The target was an anti-sigma factor antagonist from Thermomonosporaceae.

Target sequence: MARVEITETCGTLTFPDEVDVSNGEAILEQAMRLLGAGTPALILDLTGCAFCDSNGLNVITRSQVRATELGVPMWVVLPSRGIVRRVSDVAGLQRRVAIAPDVTTAREALAAAAHS

Starting minibinder sequence: SILKYSEEKVESLSQEQKKELVDFLKKNAYEIFANKFGFDLDKASEDDKEFLDYLTKSAHRNLEYYYEKQKNSDDEKPKEELKSFLKFLIRLAN

The two are predicted to dock like this:
Amino acid sequence: MARVEITETCGTLTFPDEVDVSNGEAILEQAMRLLGAGTPALILDLTGCAFCDSNGLNVITRSQVRATELGVPMWVVLPSRGIVRRVSDVAGLQRRVAIAPDVTTAREALAAAAHS
Amino acid sequence: SILKYSEEKVESLSQEQKKELVDFLKKNAYEIFANKFGFDLDKASEDDKEFLDYLTKSAHRNLEYYYEKQKNSDDEKPKEELKSFLKFLIRLAN
């Protein structure tokens, strides 16, 4: 299960240490609930995630599809180094979702977009 | 070898044949991924080996999970999930 944080300006899912076939659908359901409840923005935070396979990438890509349908801006927080970053780069994730190196940068990007 | 298996044959496998295919794919996953991404295993960097280990670990987890889930189930969904993943790996190996 991901850790959920809700504010008036965004919902944040902090991914667990590992995302695989055993928990990917549960985390996707958490993302879908945030989007269905009308979060103004969504952050998927993988800062603490050391393993994220195709099940975790599926959570990200399907959340983006739904966020786009609802007009909800979404950011993925993915550290600039490590195996999860390399796997994401190989999968071409950056072509499909907005990626920030840390949560602060993602929140700043969302705040800037809200004032434009 | 991957040449012995086709996506179409996955639909007709017995449970024993499913187990044999799962075991084969687990044993050969590392080489399947190395070939797919064009790595020469004799010259692969530590980063490349880490990437291949990662993919292999993921494939092992998925194969074990889907096989066990459908093994004693009367439901069609677990059976279709295993077949889908087996077909995915066969496609990847081609």
């Amino acid at each position: 299960m991901a850790r959920v944080e809700i504010t008036e300006t965004c919902g944040t899912l902090t991914f667990p240490d590992e995302v695989d076939v055993s928990n990917g659908e549960a985390i996707l359901e958490q993302a879908m609930r945030l989007l269905g409840a009308g979060t103004p923005a969504l952050i998927l935070d993988l800062t603490g995630c050391a393993f994220c396979d195709s099940n975790g990438l599926n959570v990200i890509t399907r959340s983006q599809v739904r966020a786009t349908e609802l007009g909800v801006p979404m950011w993925v927080v993915l550290p600039s180094r490590g195996i999860v970053r390399r796997v994401s780069d190989v999968a071409g994730l950056q072509r499909r979702v907005a990626i920030a190196p840390d949560v602060t940068t993602a929140r700043e990007a969302l705040a800037a977009a809200a004032h434009s | 070898s991957i040449l012995k298996y086709s996506e179409e044959k996955v639909e007709s496998l017995s449970q024993e044949q499913k187990k044999e295919l799962v075991d084969f794919l687990k044993k050969n996953a590392y080489e399947i991924f190395a070939n797919k991404f064009g790595f020469d295993l004799d010259k692969a960097s530590e980063d490349d080996k880490e990437f291949l280990d990662y993919l292999t670990k993921s494939a092992h987890r998925n194969l074990e999970y889907y096989y066990e889930k459908q093994k004693n189930s009367d439901d069609e969904k677990p059976k279709e999930e295993l077949k889908s993943f087996l077909k995915f790996l066969i496609r990847l190996a081609n």

All structures and outcomes here were computed rather than measured, so read every effect on binding as a prediction.

Versus the starting design, the Phe51Ala+Tyr66Lys variant was predicted to be a far weaker binder. Both positions lay on the binder's third helix, where Phe51 had rested against target Ile83, Arg86, Val87 and Val90, and Tyr66 had covered target Val21. The variant could not be placed reliably on the target. Removing one ring from a largely hydrophobic patch and trading another for a charge probably cost too much nonpolar contact, though the two effects could not be separated.

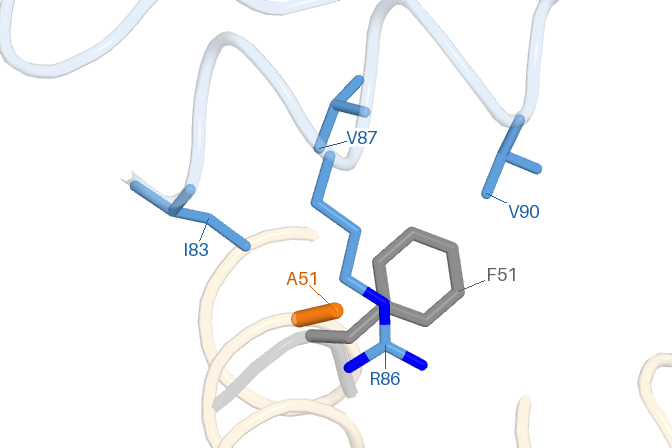
Phe51Ala overlaid on the earlier pose, with the old side chain in gray, the new one in orange, and target Ile83, Arg86, Val87 and Val90 in blue. Throughout, dashed lines are the polar contacts of just the one model drawn; the text counts only contacts that most of the models share.

The next substitution was Ser58Gly, and the computed outcome for binding was an improvement. Binder Ser58, also on helix 3, had touched and hydrogen-bonded to Asp53 in a target loop, whereas glycine only grazed target Phe51 and Asp53. Nearby, binder Tyr54 lost its hydrogen bond to the backbone of target Asp53 but gained contact with target Val84. Removing the side chain may have let the helix settle more comfortably against the loop, outweighing the lost hydrogen bonds. This variant became the working design.

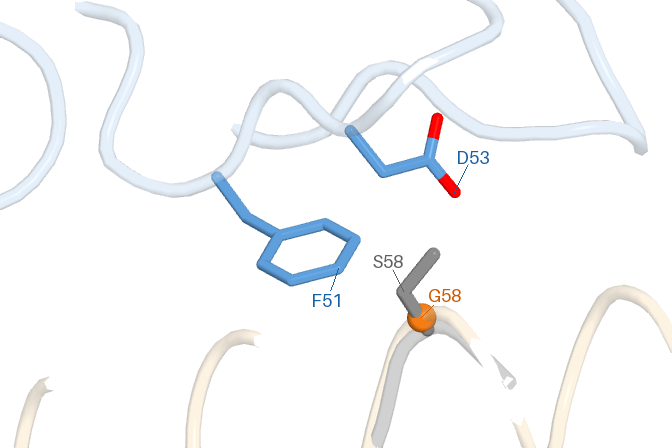
Ser58Gly beside target Phe51 and Asp53.

With Glu50Leu+Tyr65Val in the binder, the complex was expected to be much less stable than with the working design. Binder Glu50 had leaned on target Ile83 and, four turns along the helix, Tyr65 had met target Val21. No dependable binding arrangement emerged. Both replacements were hydrophobic, so simply offering greasy side chains to greasy partners seemed insufficient, and valine may have lacked the tyrosine's reach.

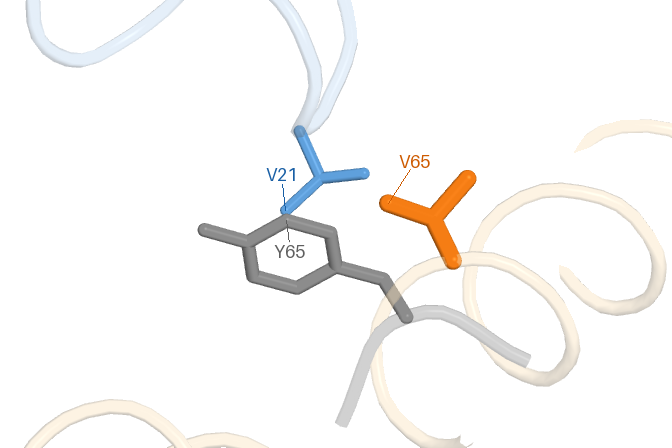
Tyr65Val beside target Val21.

Tyr54Glu made the binder far looser than the working design in the prediction. Binder Tyr54 had lain between the target's loop residues Phe51 and Cys52 and its helical residues Ile83, Val84 and Val87, while hydrogen-bonding to the Cys52 backbone. With glutamate there was no convincing complex. A carboxylate is costly to strip of water, and it probably could not replace a ring in such nonpolar surroundings.

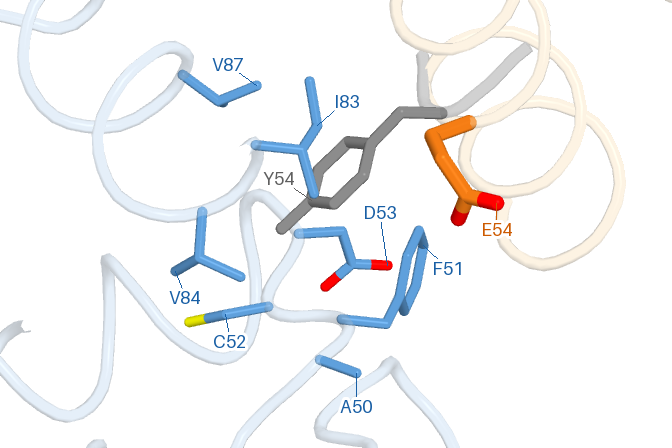
Tyr54Glu overlaid on the earlier pose, among target Phe51, Cys52, Asp53, Ile83, Val84 and Val87.

Adding Arg61Trp was predicted to weaken binding greatly. Binder Arg61, on helix 3, had formed salt bridges with target Glu18 and Asp20 and lain against target Phe51. The variant's position on the target was uncertain. Tryptophan offered a broad surface but no positive charge, which was probably what these acidic loop residues needed.

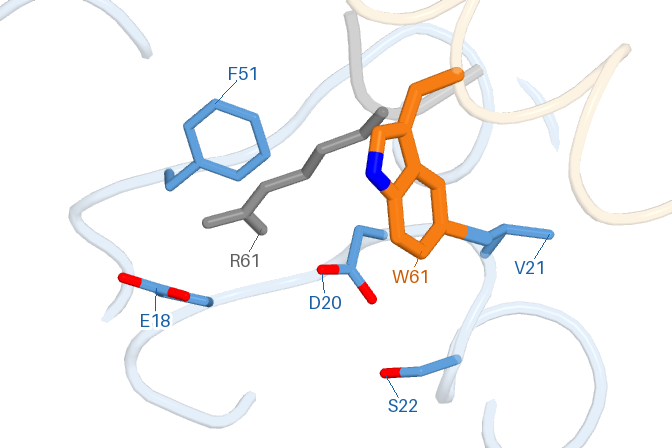
Arg61Trp with target Glu18, Asp20, Val21, Ser22 and Phe51.

Introducing Phe51Glu+Gly58Arg sharply decreased the computed affinity and left no trustworthy bound structure. The first substitution put a charge where the binder's ring had covered target Ile83, Arg86, Val87 and Val90. The second put a long side chain where glycine had skimmed target Phe51 and Asp53. Each new charge had an opposite one nearby, but lost hydrophobic contact, crowding or both presumably mattered more.

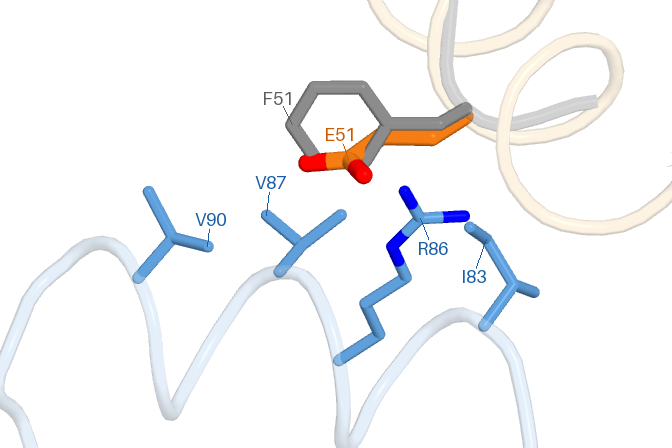
Phe51Glu overlaid on the earlier pose, facing target Ile83, Arg86, Val87 and Val90.

Compared with the working design, Glu50Asp+Arg61Val was modelled as a much weaker binder. Aspartate shortened the side chain that had reached target Ile83, and valine could not reproduce the salt bridges to target Glu18 and Asp20. No clear docking mode remained. The result fitted a need for arginine at binder position 61, although Glu50Asp may have contributed.

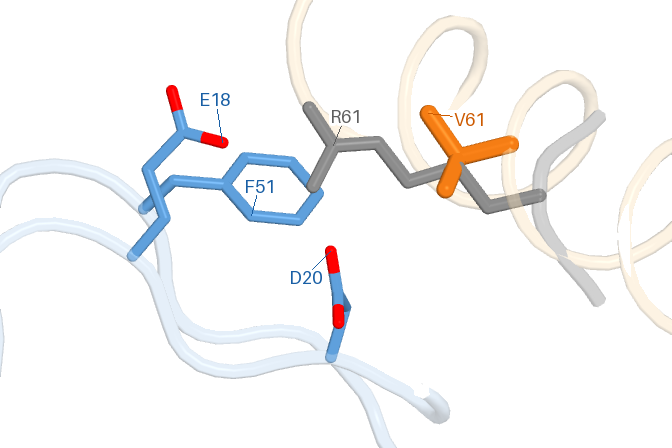
Arg61Val with target Glu18, Asp20 and Phe51.

For Tyr54Gln+Asn62Gly, the predicted outcome was a steep decline in binding. Binder Gln54 kept the hydrogen bond to the backbone of target Cys52 and the contact with target Phe51, but no longer reached target Ile83, Val84 or Val87. Gly62 gave up the asparagine's hydrogen bond to target Asn55.

The binder also shifted. It gained a backbone hydrogen bond from Gly58 to target Asn55, along with contacts from Arg61 to target Val21 and from Tyr66 to target Glu25. In exchange, binder Asp47, Glu50 and Lys57 lost their respective links to target Arg86, Ile83 and Glu18. Preserving the hydrogen bond at position 54 was apparently not enough to hold the rest in place.

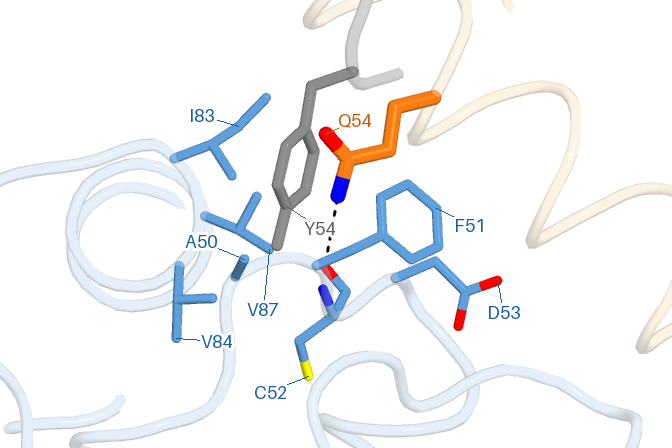
Tyr54Gln among target Phe51, Cys52, Asp53, Ile83, Val84 and Val87.

Leu25Tyr+Phe88Tyr gave a binder predicted to be tighter than the working design. These positions, on binder helices 2 and 4, made no lasting contact with the target before or after. The only new feature at the interface was binder Glu81 approaching target Glu25, a pairing of like charges, so the contacts did not explain the gain. An effect on the binder's own helix packing was possible. Both substitutions were carried forward.

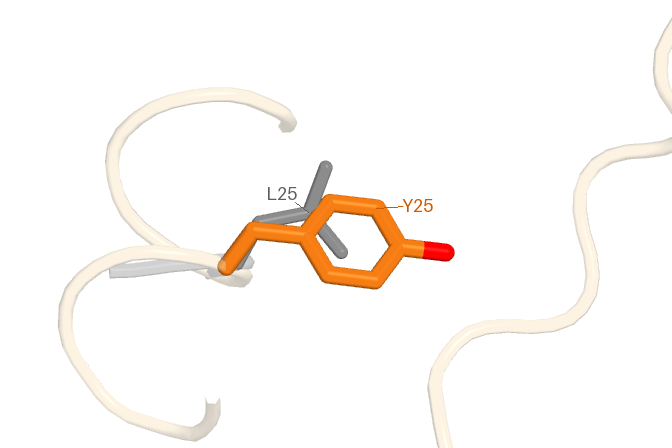
Leu25Tyr, with no target residue near enough to be drawn.

Adding Lys57Leu was expected to make binding weaker. At this helix 3 position, leucine still touched target Phe51, as the lysine had, but the salt bridge to target Glu18 was gone. Binder Glu81 also no longer sat close to target Glu25, which evidently did not compensate. The lost charge pair was the likeliest cause.

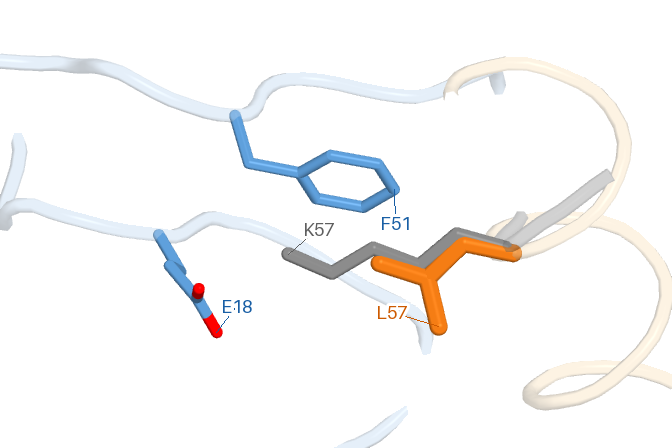
Lys57Leu with target Glu18 and Phe51.

Introducing Tyr65Ile greatly reduced the predicted affinity. Binder Tyr65 had rested on target Val21, and the isoleucine variant found no reliable placement. Because this substitution came alone, it showed that position 65 was sensitive in its own right. Like the valine tried earlier, isoleucine was shorter than tyrosine and branched close to the backbone, so it may have both fallen short of the target loop and suited the helix less well.

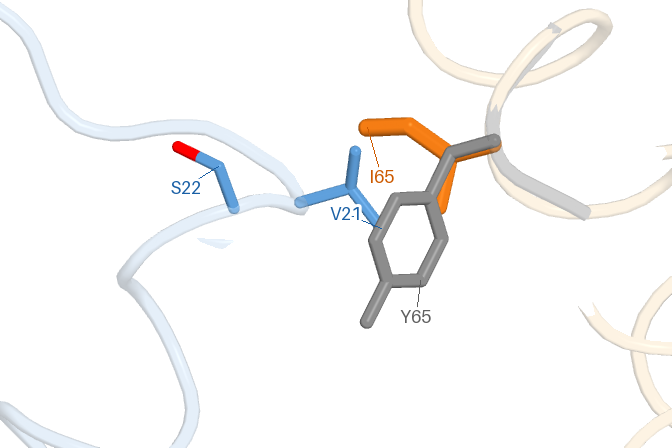
Tyr65Ile overlaid on the earlier pose, near target Val21 and Ser22.

Once the binder acquired Lys57Arg+Gly58Leu, the modelled complex was far less stable, and its geometry was undetermined. Arginine could in principle have kept the lysine's salt bridge to target Glu18. Suspicion therefore fell more on leucine, which needed room where glycine had passed close to target Phe51 and Asp53. That reading fitted the serine and arginine results at position 58, though neither substitution here was tested alone.

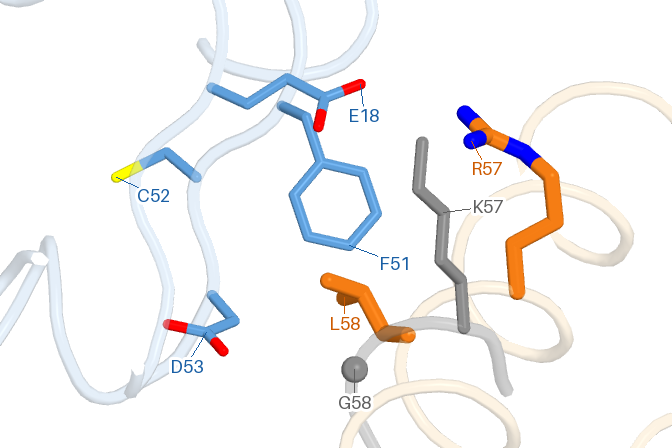
Lys57Arg+Gly58Leu with target Glu18, Phe51, Cys52 and Asp53.

Versus the working design, the Phe33Tyr+Tyr54His variant was predicted to be a far stronger binder. Binder His54 retained the contacts with target Phe51, Ile83 and Val87 and the hydrogen bond to the backbone of target Cys52, while no longer pressing against Cys52 or Val84. Position 33, on binder helix 2, had no persistent target contact with either side chain.

Histidine's smaller ring may have fitted more easily between the target's loop and helix while still supplying a flat face and a hydrogen-bonding group. However, no new contact accounted for so large a gain, and an indirect contribution from Phe33Tyr could not be excluded. Both substitutions entered the working design.

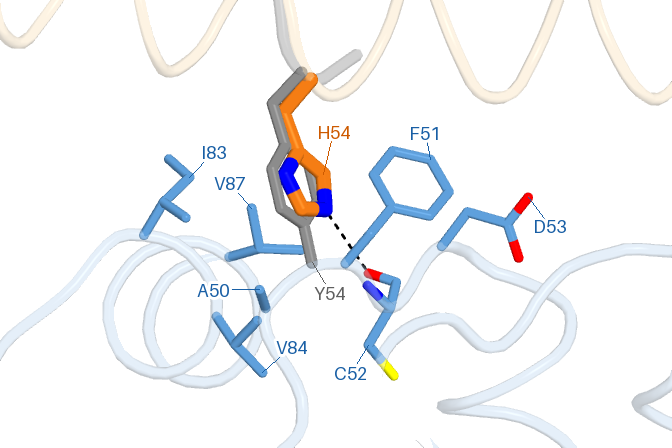
Tyr54His among target Phe51, Cys52, Asp53, Ile83, Val84 and Val87.

The binder next received Glu50Phe+Phe51Glu, and computed binding declined severely. This pair swapped two neighbors, moving the ring to a position that had touched only target Ile83 and the acid to one that had faced target Ile83, Arg86, Val87 and Val90. No credible complex resulted. Adjacent helix residues point about 100 degrees apart, so the relocated ring probably could not cover the same patch.

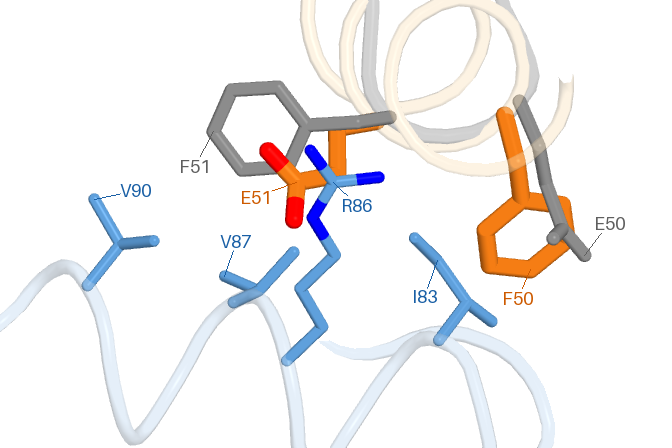
Glu50Phe+Phe51Glu overlaid on the earlier pose, facing target Ile83, Arg86, Val87 and Val90.

With Glu50Asp+His54Asn, the complex was expected to be much less stable. Binder Asp50 scarcely reached target Ile83. Asn54 still met target Phe51 and Ile83, but lost target Val87 and the hydrogen bond to the Cys52 backbone. Both side chains had become smaller, and either loss of reach could have mattered. As with glutamate and glutamine, a variant without a ring at position 54 fared poorly.

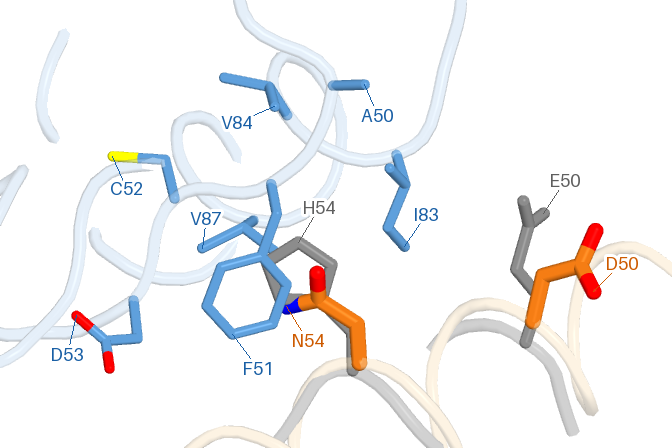
Glu50Asp+His54Asn with target Phe51, Cys52, Asp53, Ile83, Val84 and Val87.

Phe51Thr made the binder looser than the working design in the model. Threonine touched only target Val87, giving up the ring's contacts with target Ile83, Arg86 and Val90. The binder's acidic residues rearranged around target Arg86: Asp47 exchanged its backbone hydrogen bond for packing and a salt bridge, Glu50 gained a salt bridge, and Asp48 lost its own. These new pairings may have softened the loss, but they did not appear to replace the hydrophobic coverage.

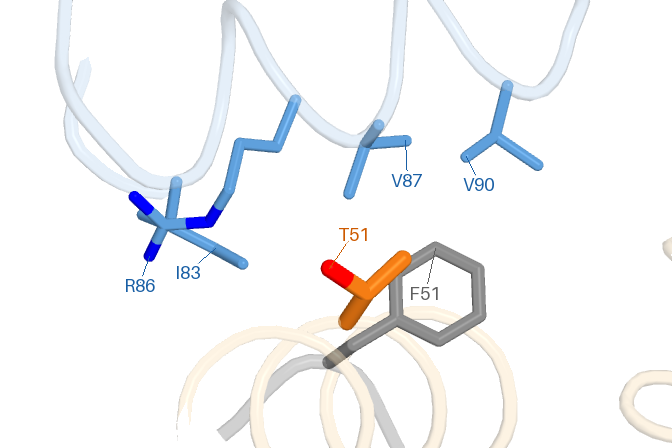
Phe51Thr facing target Ile83, Arg86, Val87 and Val90.

Adding Lys57Val+Tyr66Ile was predicted to weaken binding. Binder Val57 still met target Phe51 and Ile66 still met target Val21, and Lys57 had already ceased to show its salt bridge to target Glu18 in this working design. The contacts therefore offered no clear explanation. Smaller contact surfaces, the missing positive charge or the placement of two beta-branched residues in helix 3 were all possible causes.

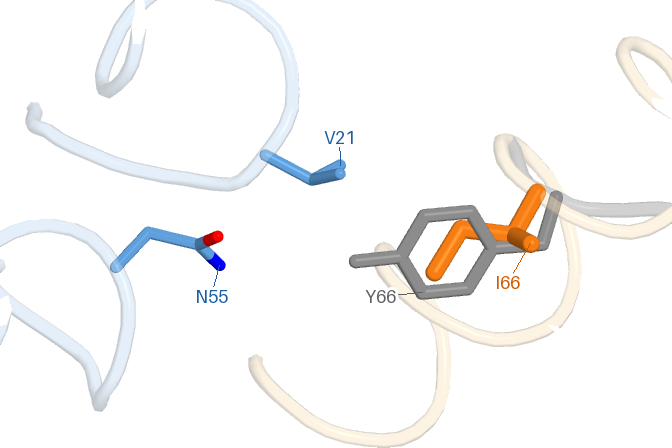
Tyr66Ile with target Val21 and Asn55.

Introducing Phe51Glu+Arg61His lowered the predicted affinity drastically, leaving no well-defined bound position. Glutamate again replaced the ring lying against target Ile83, Arg86, Val87 and Val90. Histidine, shorter than arginine and mostly uncharged at neutral pH, was unlikely to bridge target Glu18 and Asp20. The variant probably damaged a hydrophobic anchor and a charged one together.

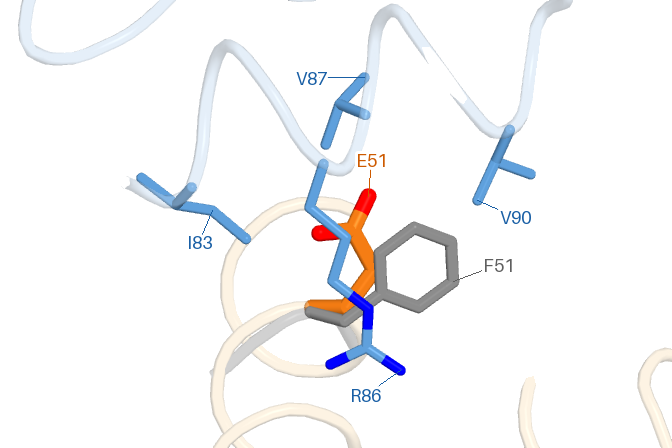
Phe51Glu overlaid on the earlier pose, with target Ile83, Arg86, Val87 and Val90.

Against the working design, Tyr65Trp+Tyr66Ile was computed to be the weaker binder. Binder Trp65 kept the contacts with target Val21 and Ser22 that Tyr65 made at this stage, while Ile66 only brushed target Val21. Thinner contact at position 66 was a plausible cause, since both variants containing Tyr66Ile lost ground, but that substitution was never isolated. The decline was milder than with valine or isoleucine at position 65, suggesting that a ring was better tolerated there.

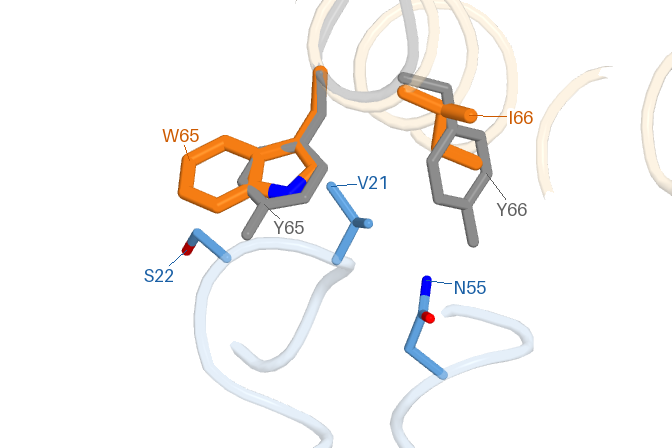
Tyr65Trp+Tyr66Ile with target Val21, Ser22 and Asn55.

The best design overall carried Leu25Tyr+Phe33Tyr+Tyr54His+Ser58Gly+Phe88Tyr. It was predicted to bind far better than the starting design, with a confidently modelled interface.

Final sequence: SILKYSEEKVESLSQEQKKELVDFYKKNAYEIYANKFGFDLDKASEDDKEFLDHLTKGAHRNLEYYYEKQKNSDDEKPKEELKSFLKYLIRLAN

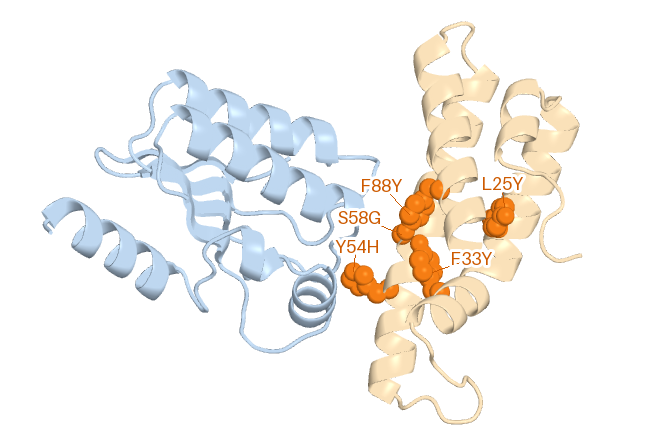
The whole final complex, with the target in pale blue, the binder in pale orange and the side chains that differ from the start as orange spheres.

For this target, the predictions favored an interface carried by binder helix 3, with Phe51 covering target Ile83, Arg86, Val87 and Val90. At binder position 54 they favored a ring able to hydrogen-bond to the backbone of target Cys52 while touching target Phe51, Ile83 and Val87, and histidine, introduced together with Tyr33, did best. They also favored glycine at 58 beside the target loop, arginine at 61 for target Glu18 and Asp20, lysine at 57, and tyrosines at 65 and 66 around target Val21. In supporting roles, binder Asp47 and Asp48 engaged target Arg86, Glu50 met target Ile83, Asn62 hydrogen-bonded to target Asn55, and Phe37 touched target Val90. Away from the interface, the paired tyrosines at binder positions 25 and 88 helped for reasons that remained unclear.

The predictions went against variants with small or acidic residues at binder position 51, no ring at 54, bulk at 58, no positive charge at 57 or 61, or branched aliphatic residues at 65 and 66. Every replacement of binder Glu50 also came in a losing variant, though always alongside another substitution that could have explained the loss.